Researcher: The target is a GCN5 family acetyltransferase from Gammaproteobacteria: MIIRQVSLNDAEKLVALFHLLDTETAFMLFEPGERQLTAEQQRKQLSEFVDSNQQTMFVAENDAGEIAGFIVGVGGKMNRIRHSLYCVIGLRNSAQGKGIGRQLMTTLEAWASHHDFHRLELTVMAHNARARQLYTSAGFAEEGIKRDAMRVDGKYVDEIYMAKLLNANSAK

The starting design, our first template, is a 66-residue minibinder: SSESLDELHDMVMNSGLSAANKFYMFMLIGIAKQMEKEGEDSDEDDQIYEQLYSARRRLEEEAANQ

A model of the two together, with the target as the first chain:
């Protein structure tokens, strides 16, 4: 398993990965069938991450060349929030419990520090204990609860806002 | 326009949208930005502009009510 930056050539593999994630878990993405980007649309989306200092995407690639997980960071565009990076992580069930989630987060944090971000933020469903434990162990703190933020399997679920503040003097 | 898409990006980022909806909106914004750079206007992409327009109206309405 290697962690690397995404390339435009990953578009088809990412379409396949997102489809698998939607069927494997209710924690990450839309319900199965709600999202159907073509490979060309996915390639267009990826162009925003290649060679950018405001957003990035890393993938976890196995020895067979398959993508088993990803992490995305998108930065604020306006000056008042440009220091903040919104994070999304997704892992296949087969990739969980192997430290890959932690490696993806460590990689994103290193990228964020090098590009002078001060804040990493995310949201997570309240009952997603594995993800919350990953984020807490990575140094994220809970900042609030959005009650009944989503309906999953006919039930309302809360989302938790979490953030990690990076080095205080990274502006220089 | 690219400036308009950057405004929408930040509205999404600061919104109360779920993580899944924010990620999806960031994907659509990225596609729209690339379409503007390439000068392409495909019938398959019309749904993207409609979704972005609808989302922007909704977020502007929420901001006005605060």
């Amino acid at each position: 398993m290697i962690i690397r930056q995404v390339s435009l050539n990953d578009a088809e593999k990412l379409v396949a990965l997102f489809h698998l994630l939607d069927t494997e878990t209710a924690f990450m993405l839309f319900e199965p069938g709600e999202r159907q980007l073509t490979a060309e649309q996915q390639r267009k989306q990826l162009s925003e991450f290649v060679d950018s200092n405001q957003q990035t995407m890393f993938v976890a690639e196995n020895d067979a060349g398959e993508i088993a997980g990803f992490i995305v960071g998108v930065g604020g565009k306006m000056n008042r929030i440009r220091h903040s990076l919104y994070c999304v992580i997704g892992l296949r069930n087969s990739a969980q419990g192997k430290g890959i989630g932690r490696q993806l987060m460590t990689t994103l944090e290193a990228w964020a520090s090098h590009h002078d971000f001060h804040r990493l933020e995310l949201t997570v469903m309240a009952h997603n204990a594995r993800a919350r434990q990953l984020y807490t162990s990575a140094g994220f703190a809970e900042e609030g609860i959005k009650r009944d933020a989503m309906r999953v399997d006919g039930k309302y679920v809360d989302e938790i806002y979490m953030a990690k503040l990076l080095n205080a003097n990274s502006a220089k | 326009s690219s400036e308009s898409l950057d405004e929408l990006h930040d509205m999404v980022m600061n919104s109360g949208l779920s993580a899944a909806n924010k990620f999806y909106m960031f994907m659509l914004i990225g596609i729209a930005k690339q379409m503007e750079k390439e000068g392409e206007d495909s019938d398959e992409d019309d749904q993207i502009y409609e979704q972005l327009y609808s989302a922007r109206r909704r977020l502007e309405e929420e901001a006005a009510n605060q």

How does it sit?

Modeller: Its first helix lies along target residues V74 to M78. Its second sets F23, F26 and M27 against a largely hydrophobic surface, then follows the target helix bearing K44 and E48, which its third also touches. These structures and all the binding effects, however plausible, are computed rather than measured.

Researcher: Does F26G+M35P in the binder compromise recognition of the target?

Modeller: Yes, predicted recognition is severely compromised. In the template, F26 rests on target V74 and Y86, and M35 on target K44. The mutant has no reliable placement. Glycine removes an aromatic ring, and both mutations could destabilize helix 2.

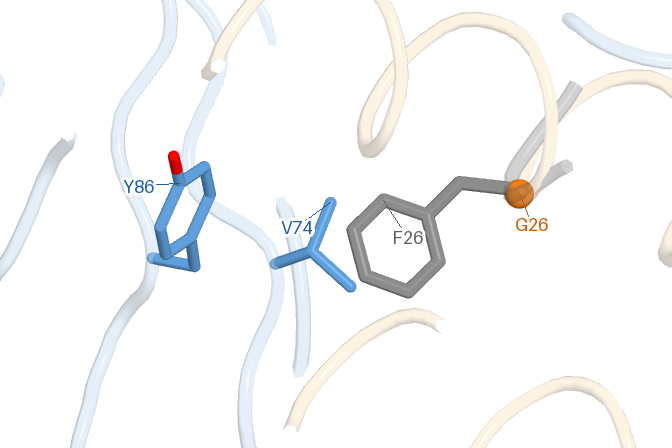
F26G near target V74 and Y86, with the old side chain gray, the new residue orange and target residues blue. Throughout, dashed lines are the polar contacts of just the one model drawn; the text counts only contacts that most of the models share.

Researcher: Does D10Y+N14V leave binding increased, decreased or unchanged?

Modeller: Greatly decreased, by prediction. Binder D10 normally hydrogen-bonds to the backbone of target K77 and M78, while N14 only grazes target I81. No convincing complex forms, perhaps because tyrosine cannot replace a small carboxylate against that loop.

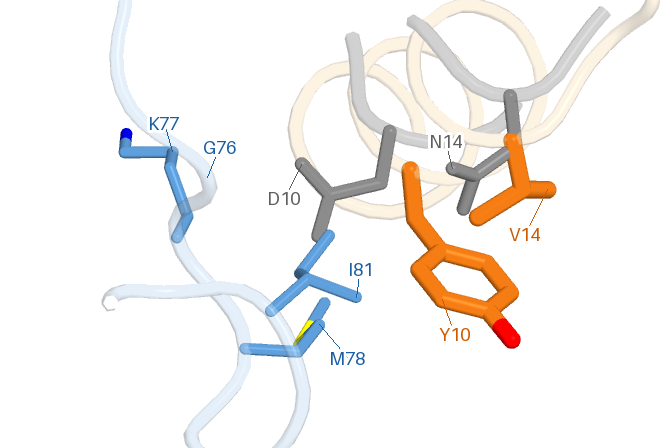
D10Y+N14V beside target G76, K77, M78 and I81.

Researcher: Hypothetically, would N21S+F26M make binding worse or better?

Modeller: Worse, in the model. Serine gives up a faint contact with target F30, and methionine keeps target V74 but loses Y86. A flexible chain may cover this surface less well than a ring, though either mutation could be responsible.

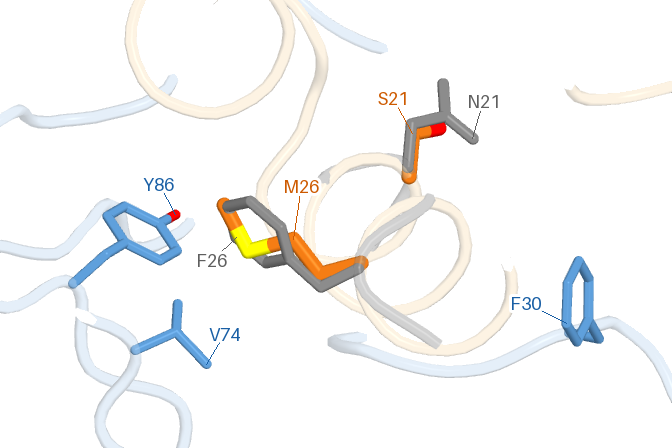
N21S+F26M with target F30, V74 and Y86.

Researcher: Is recognition compromised by L17I+A19F?

Modeller: Yes, it is predicted to weaken. Binder residue 17 stays peripheral, while F19 reaches target V88 and T123 and adds a backbone hydrogen bond to the latter. However, binder D10, M13 and F23 each lose some packing, so accommodating the ring may shift the binder.

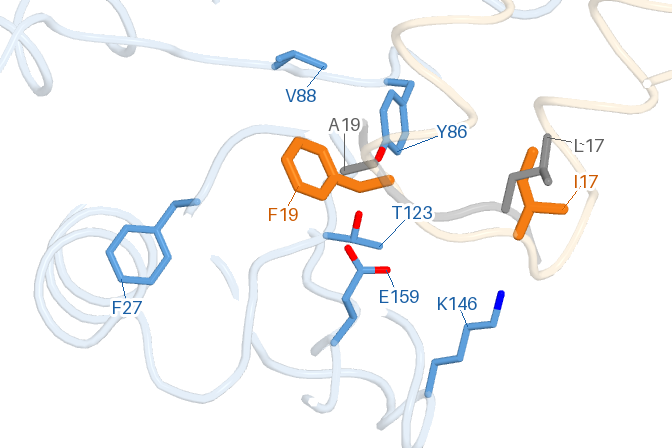
L17I+A19F near target V88, T123, K146 and E159.

Researcher: How would you classify the effect of D10N+E44L on binding?

Modeller: As a large predicted decrease. The mutant cannot be placed with confidence. Binder E44 only brushes target Q41 in the template, so suspicion falls on D10N, which keeps the size but removes a charge well suited to backbone NH groups.

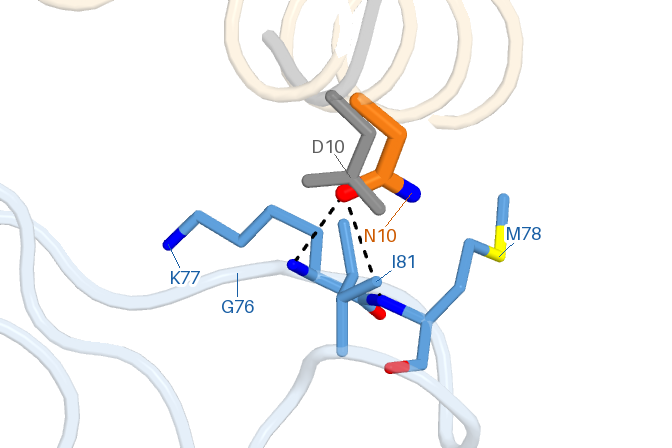
D10N against target G76, K77, M78 and I81.

Researcher: Would D10W+G16Y bind worse or better?

Modeller: Far worse, the model suggests. No dependable arrangement emerges. Tryptophan cannot mimic aspartate's hydrogen bonding, and tyrosine may distort the binder loop where the G16 backbone bonds to target K146.

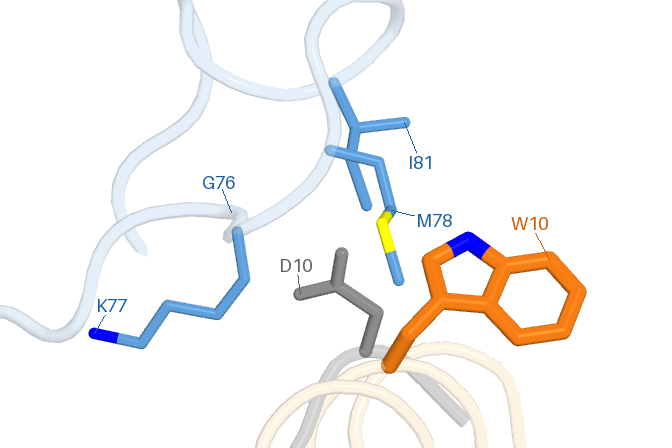
D10W alongside target G76, K77, M78 and I81.

Researcher: Does D10H+F23L impair recognition?

Modeller: Yes, modelled recognition suffers. The binder still docks, but histidine retains only target I81, losing the bonds to the loop backbone. Leucine keeps target F70, V72 and V88 but no longer reaches F18 or L29. Both losses plausibly contribute.

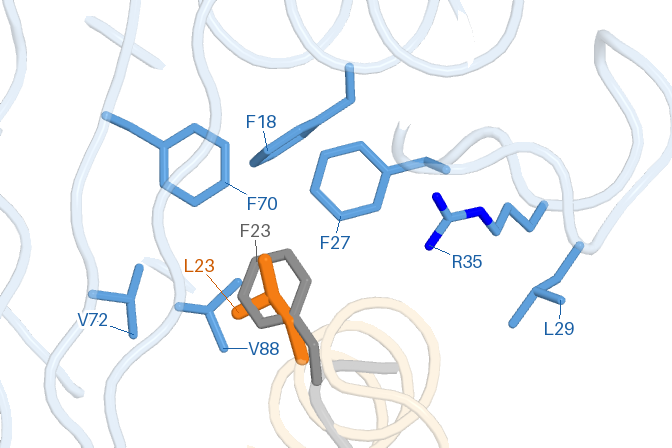
F23L among target F18, L29, F70, V72 and V88.

Researcher: With L17N+I31L, does binding rise, fall or hold?

Modeller: It is expected to hold about level, so the template stays. Binder N17 remains marginal, and L31 keeps target Q41 and K44 while losing L37 and Q45. A new salt bridge from binder E38 to target K44 may compensate.

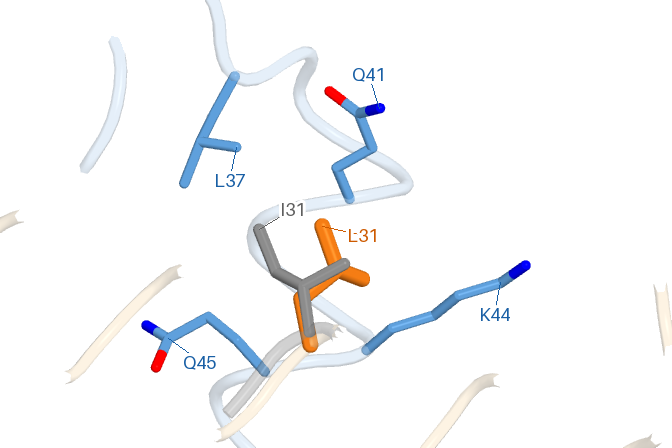
I31L facing target L37, Q41, K44 and Q45.

Researcher: Would F23Y+E44K make a worse binder or a better one?

Modeller: A worse one, as computed. Tyrosine loses target L29 and F70, perhaps because its hydroxyl is unwelcome in a greasy pocket. The new lysine finds no stable partner, and the target's own K44 trades its salt bridge with binder D45 for one with binder E38.

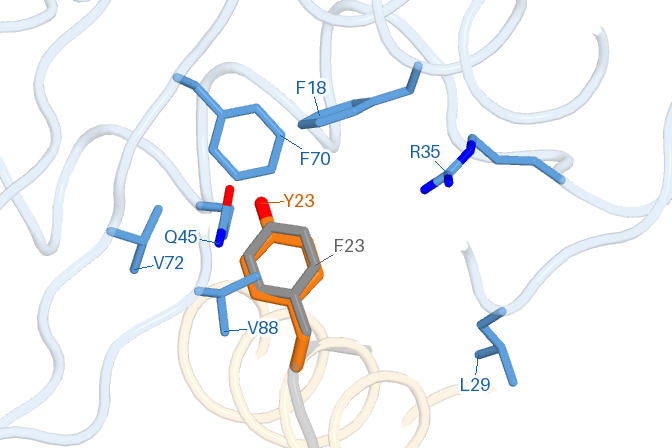
F23Y surrounded by target F18, L29, F70, V72 and V88.

Researcher: Does D10L+G16K compromise recognition?

Modeller: Yes, the predicted loss is large, and no trustworthy binding mode remains. Leucine's side chain cannot accept hydrogen bonds from the target loop, while lysine may restrict the binder backbone beside target K146 and bring like charges together.

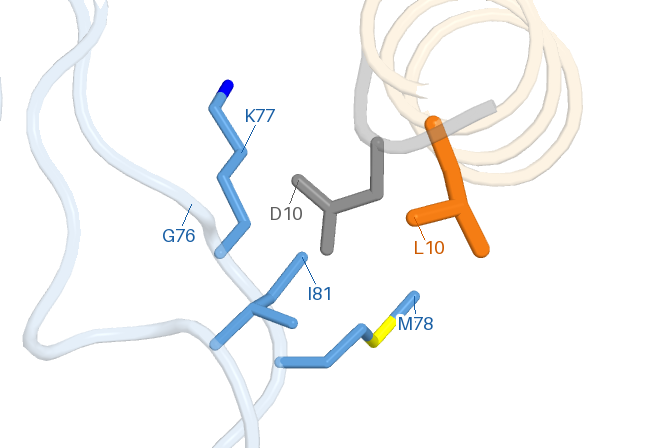
D10L next to target G76, K77, M78 and I81.

Researcher: Classify binding after K22L+K33R: increased, decreased or unchanged?

Modeller: Sharply decreased in the prediction. Leucine still meets target Y86. Arginine gains a salt bridge to target E48, although it remains near the positive target K77. Binder H9, D10 and F23 shed some packing, but the contacts do not explain so large a drop.

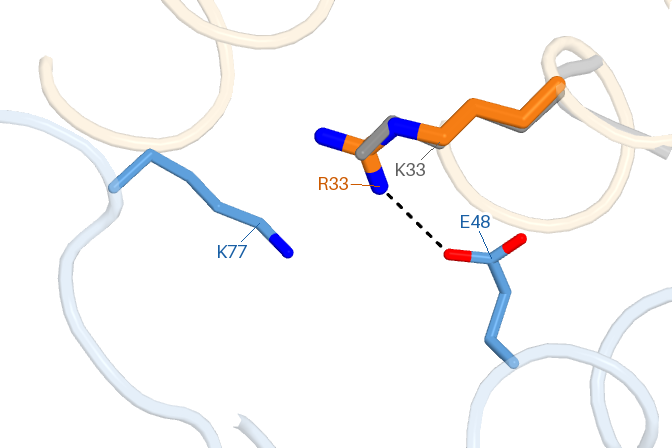
K33R with target E48 and K77.

Researcher: Hypothetically, is F26W+Q34A worse or better at binding?

Modeller: Neither, by prediction, and it is not carried forward. Tryptophan leaves target Y86 but keeps V74, spreads onto Q45, F49, M57 and V72, and hydrogen-bonds to Q55. Alanine exchanges the hydrogen bond to target S47 for a backbone bond to E48. Gains and losses may cancel.

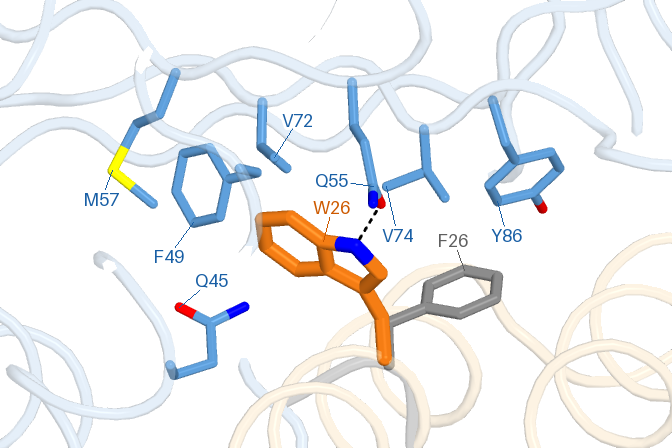
F26W amid target F49, Q55, M57, V72, V74 and Y86.

Researcher: Does recognition suffer with F23W+E44Y?

Modeller: Yes, computed binding is weaker. Tryptophan keeps target V72 and V88 but swaps F18, L29 and F70 for Q45 and F49, suggesting it is too bulky to sit as phenylalanine does. Tyrosine leans on target Q41, while binder D45 loses its salt bridge.

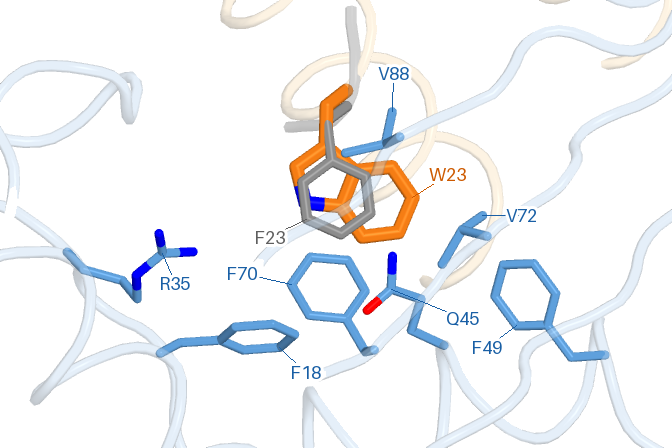
F23W near target F18, Q45, F49, F70, V72 and V88.

Researcher: Is binding increased, decreased or unchanged by K33T+Q34N?

Modeller: Increased, according to the model, and this mutant becomes the template. Threonine still touches target E48 but removes a positive charge near target K77, plausibly easing repulsion. The shorter asparagine preserves the hydrogen bond to target S47 and now lies against E48 as well as K44. Either mutation could supply the gain.

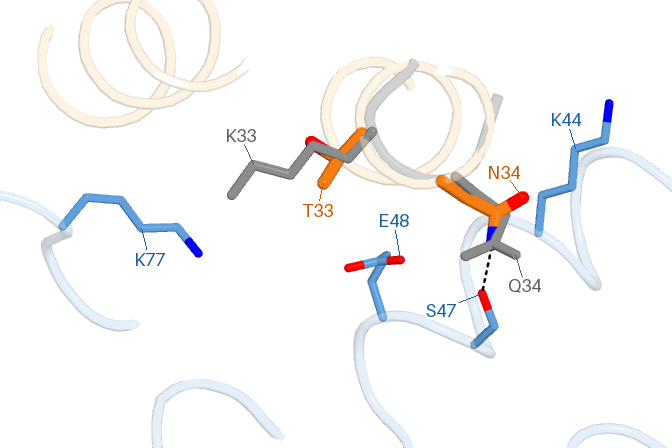
K33T+Q34N beside target K44, S47, E48 and K77.

Researcher: Would adding E7Q+S15N make this template worse or better?

Modeller: Much worse in predicted binding. Binder residue 7 skims target M78 before and after, and residue 15 loses only a glancing contact with target Y161. Binder H9, I31 and N34 lose some packing, but the size of the effect has no clear explanation.

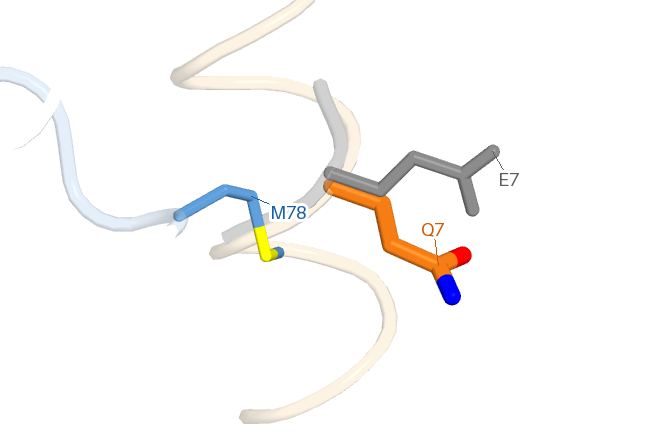
E7Q near target M78.

Researcher: Does D6E+Q51E compromise recognition?

Modeller: No, predicted recognition is essentially unaffected, and the template stands. Binder E6 meets target K77 as aspartate does. Binder E51 gains a salt bridge to target R35, which may barely repay the cost of taking both charges away from water.

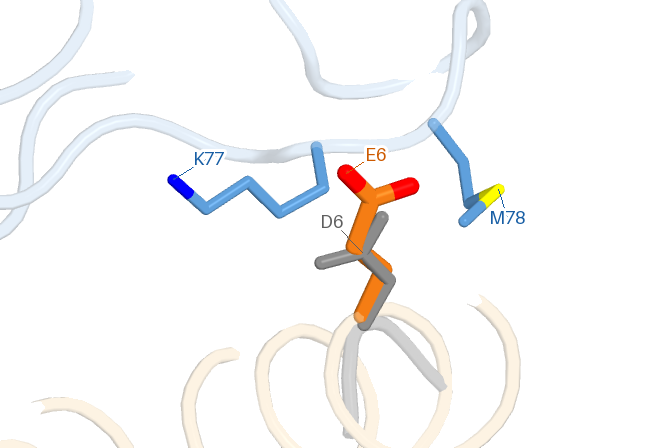
D6E beside target K77 and M78.

Researcher: How would you classify the effect of M13F+G30A?

Modeller: Modelled binding increases, and both mutations join the template. Phenylalanine keeps target G75, G76, S84 and Y86, loses L85, and adds I81 and E121. Where glycine hardly reaches the target, alanine nestles against its Q45, E48 and F49, and may also steady helix 2. Fuller packing is a likely reason, though the credit cannot be divided.

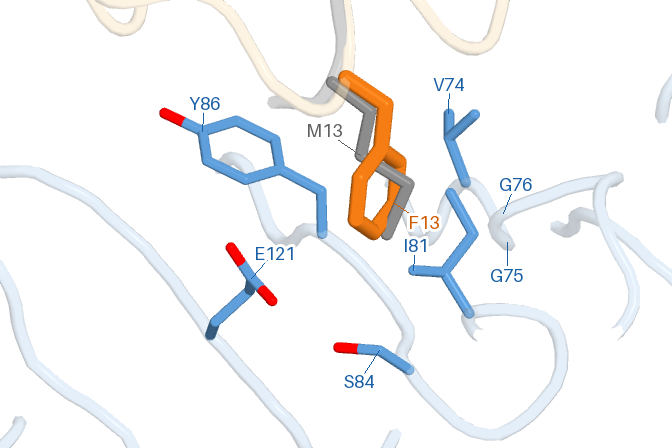
M13F among target G75, G76, I81, S84, Y86 and E121.

Researcher: Would D10V+G16F make binding worse or better?

Modeller: Far worse, by prediction, with no credible docked structure. Valine cannot reproduce the hydrogen bonds to target K77 and M78, and phenylalanine may strain the binder loop that meets target K146.

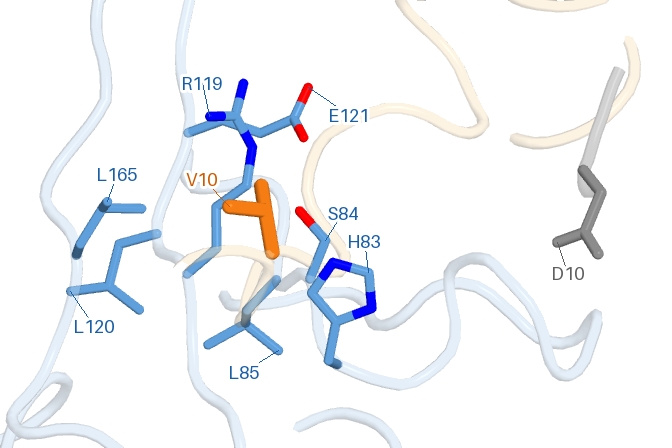
D10V laid onto the template's pose, with target H83, S84, L85 and E121 among the residues drawn.

Researcher: Which design is best overall?

Modeller: The one carrying M13F+G30A+K33T+Q34N, which has a confidently modelled interface and is predicted to bind far better than the start: SSESLDELHDMVFNSGLSAANKFYMFMLIAIATNMEKEGEDSDEDDQIYEQLYSARRRLEEEAANQ

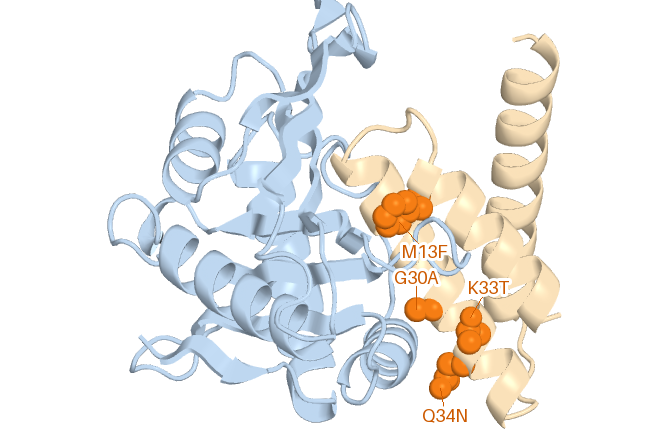
The final complex, with the target pale blue, the binder pale orange and the side chains of M13F+G30A+K33T+Q34N as orange spheres.

Researcher: What does this target want from a binder?

Modeller: The mutations come in pairs, so preferences at single positions are inferences. On helix 1, the predictions favor aspartate at 10, bonding to the backbone of target K77 and M78; every mutant replacing it fares worse. They also favor phenylalanine at 13, against target I81 and Y86, and keeping glycine at 16 in the following loop.

On helix 2, they favor phenylalanine at 23 for the pocket of target F18, F70, V72 and V88, and an aromatic ring at 26 over target V74. Around target S47 and E48, they favor compact, neutral side chains: alanine at 30, threonine at 33 and asparagine at 34.

They argue against leucine, tyrosine or tryptophan at binder position 23, helix breakers in helix 2, bulk at 19, and positive charge at 33 near target K77. Binder E7, S15 and K22 are safer retained, despite their modest contacts. Above all, the predictions favor added packing that preserves the grip of binder D10 on the loop and the fit of F23 in its pocket.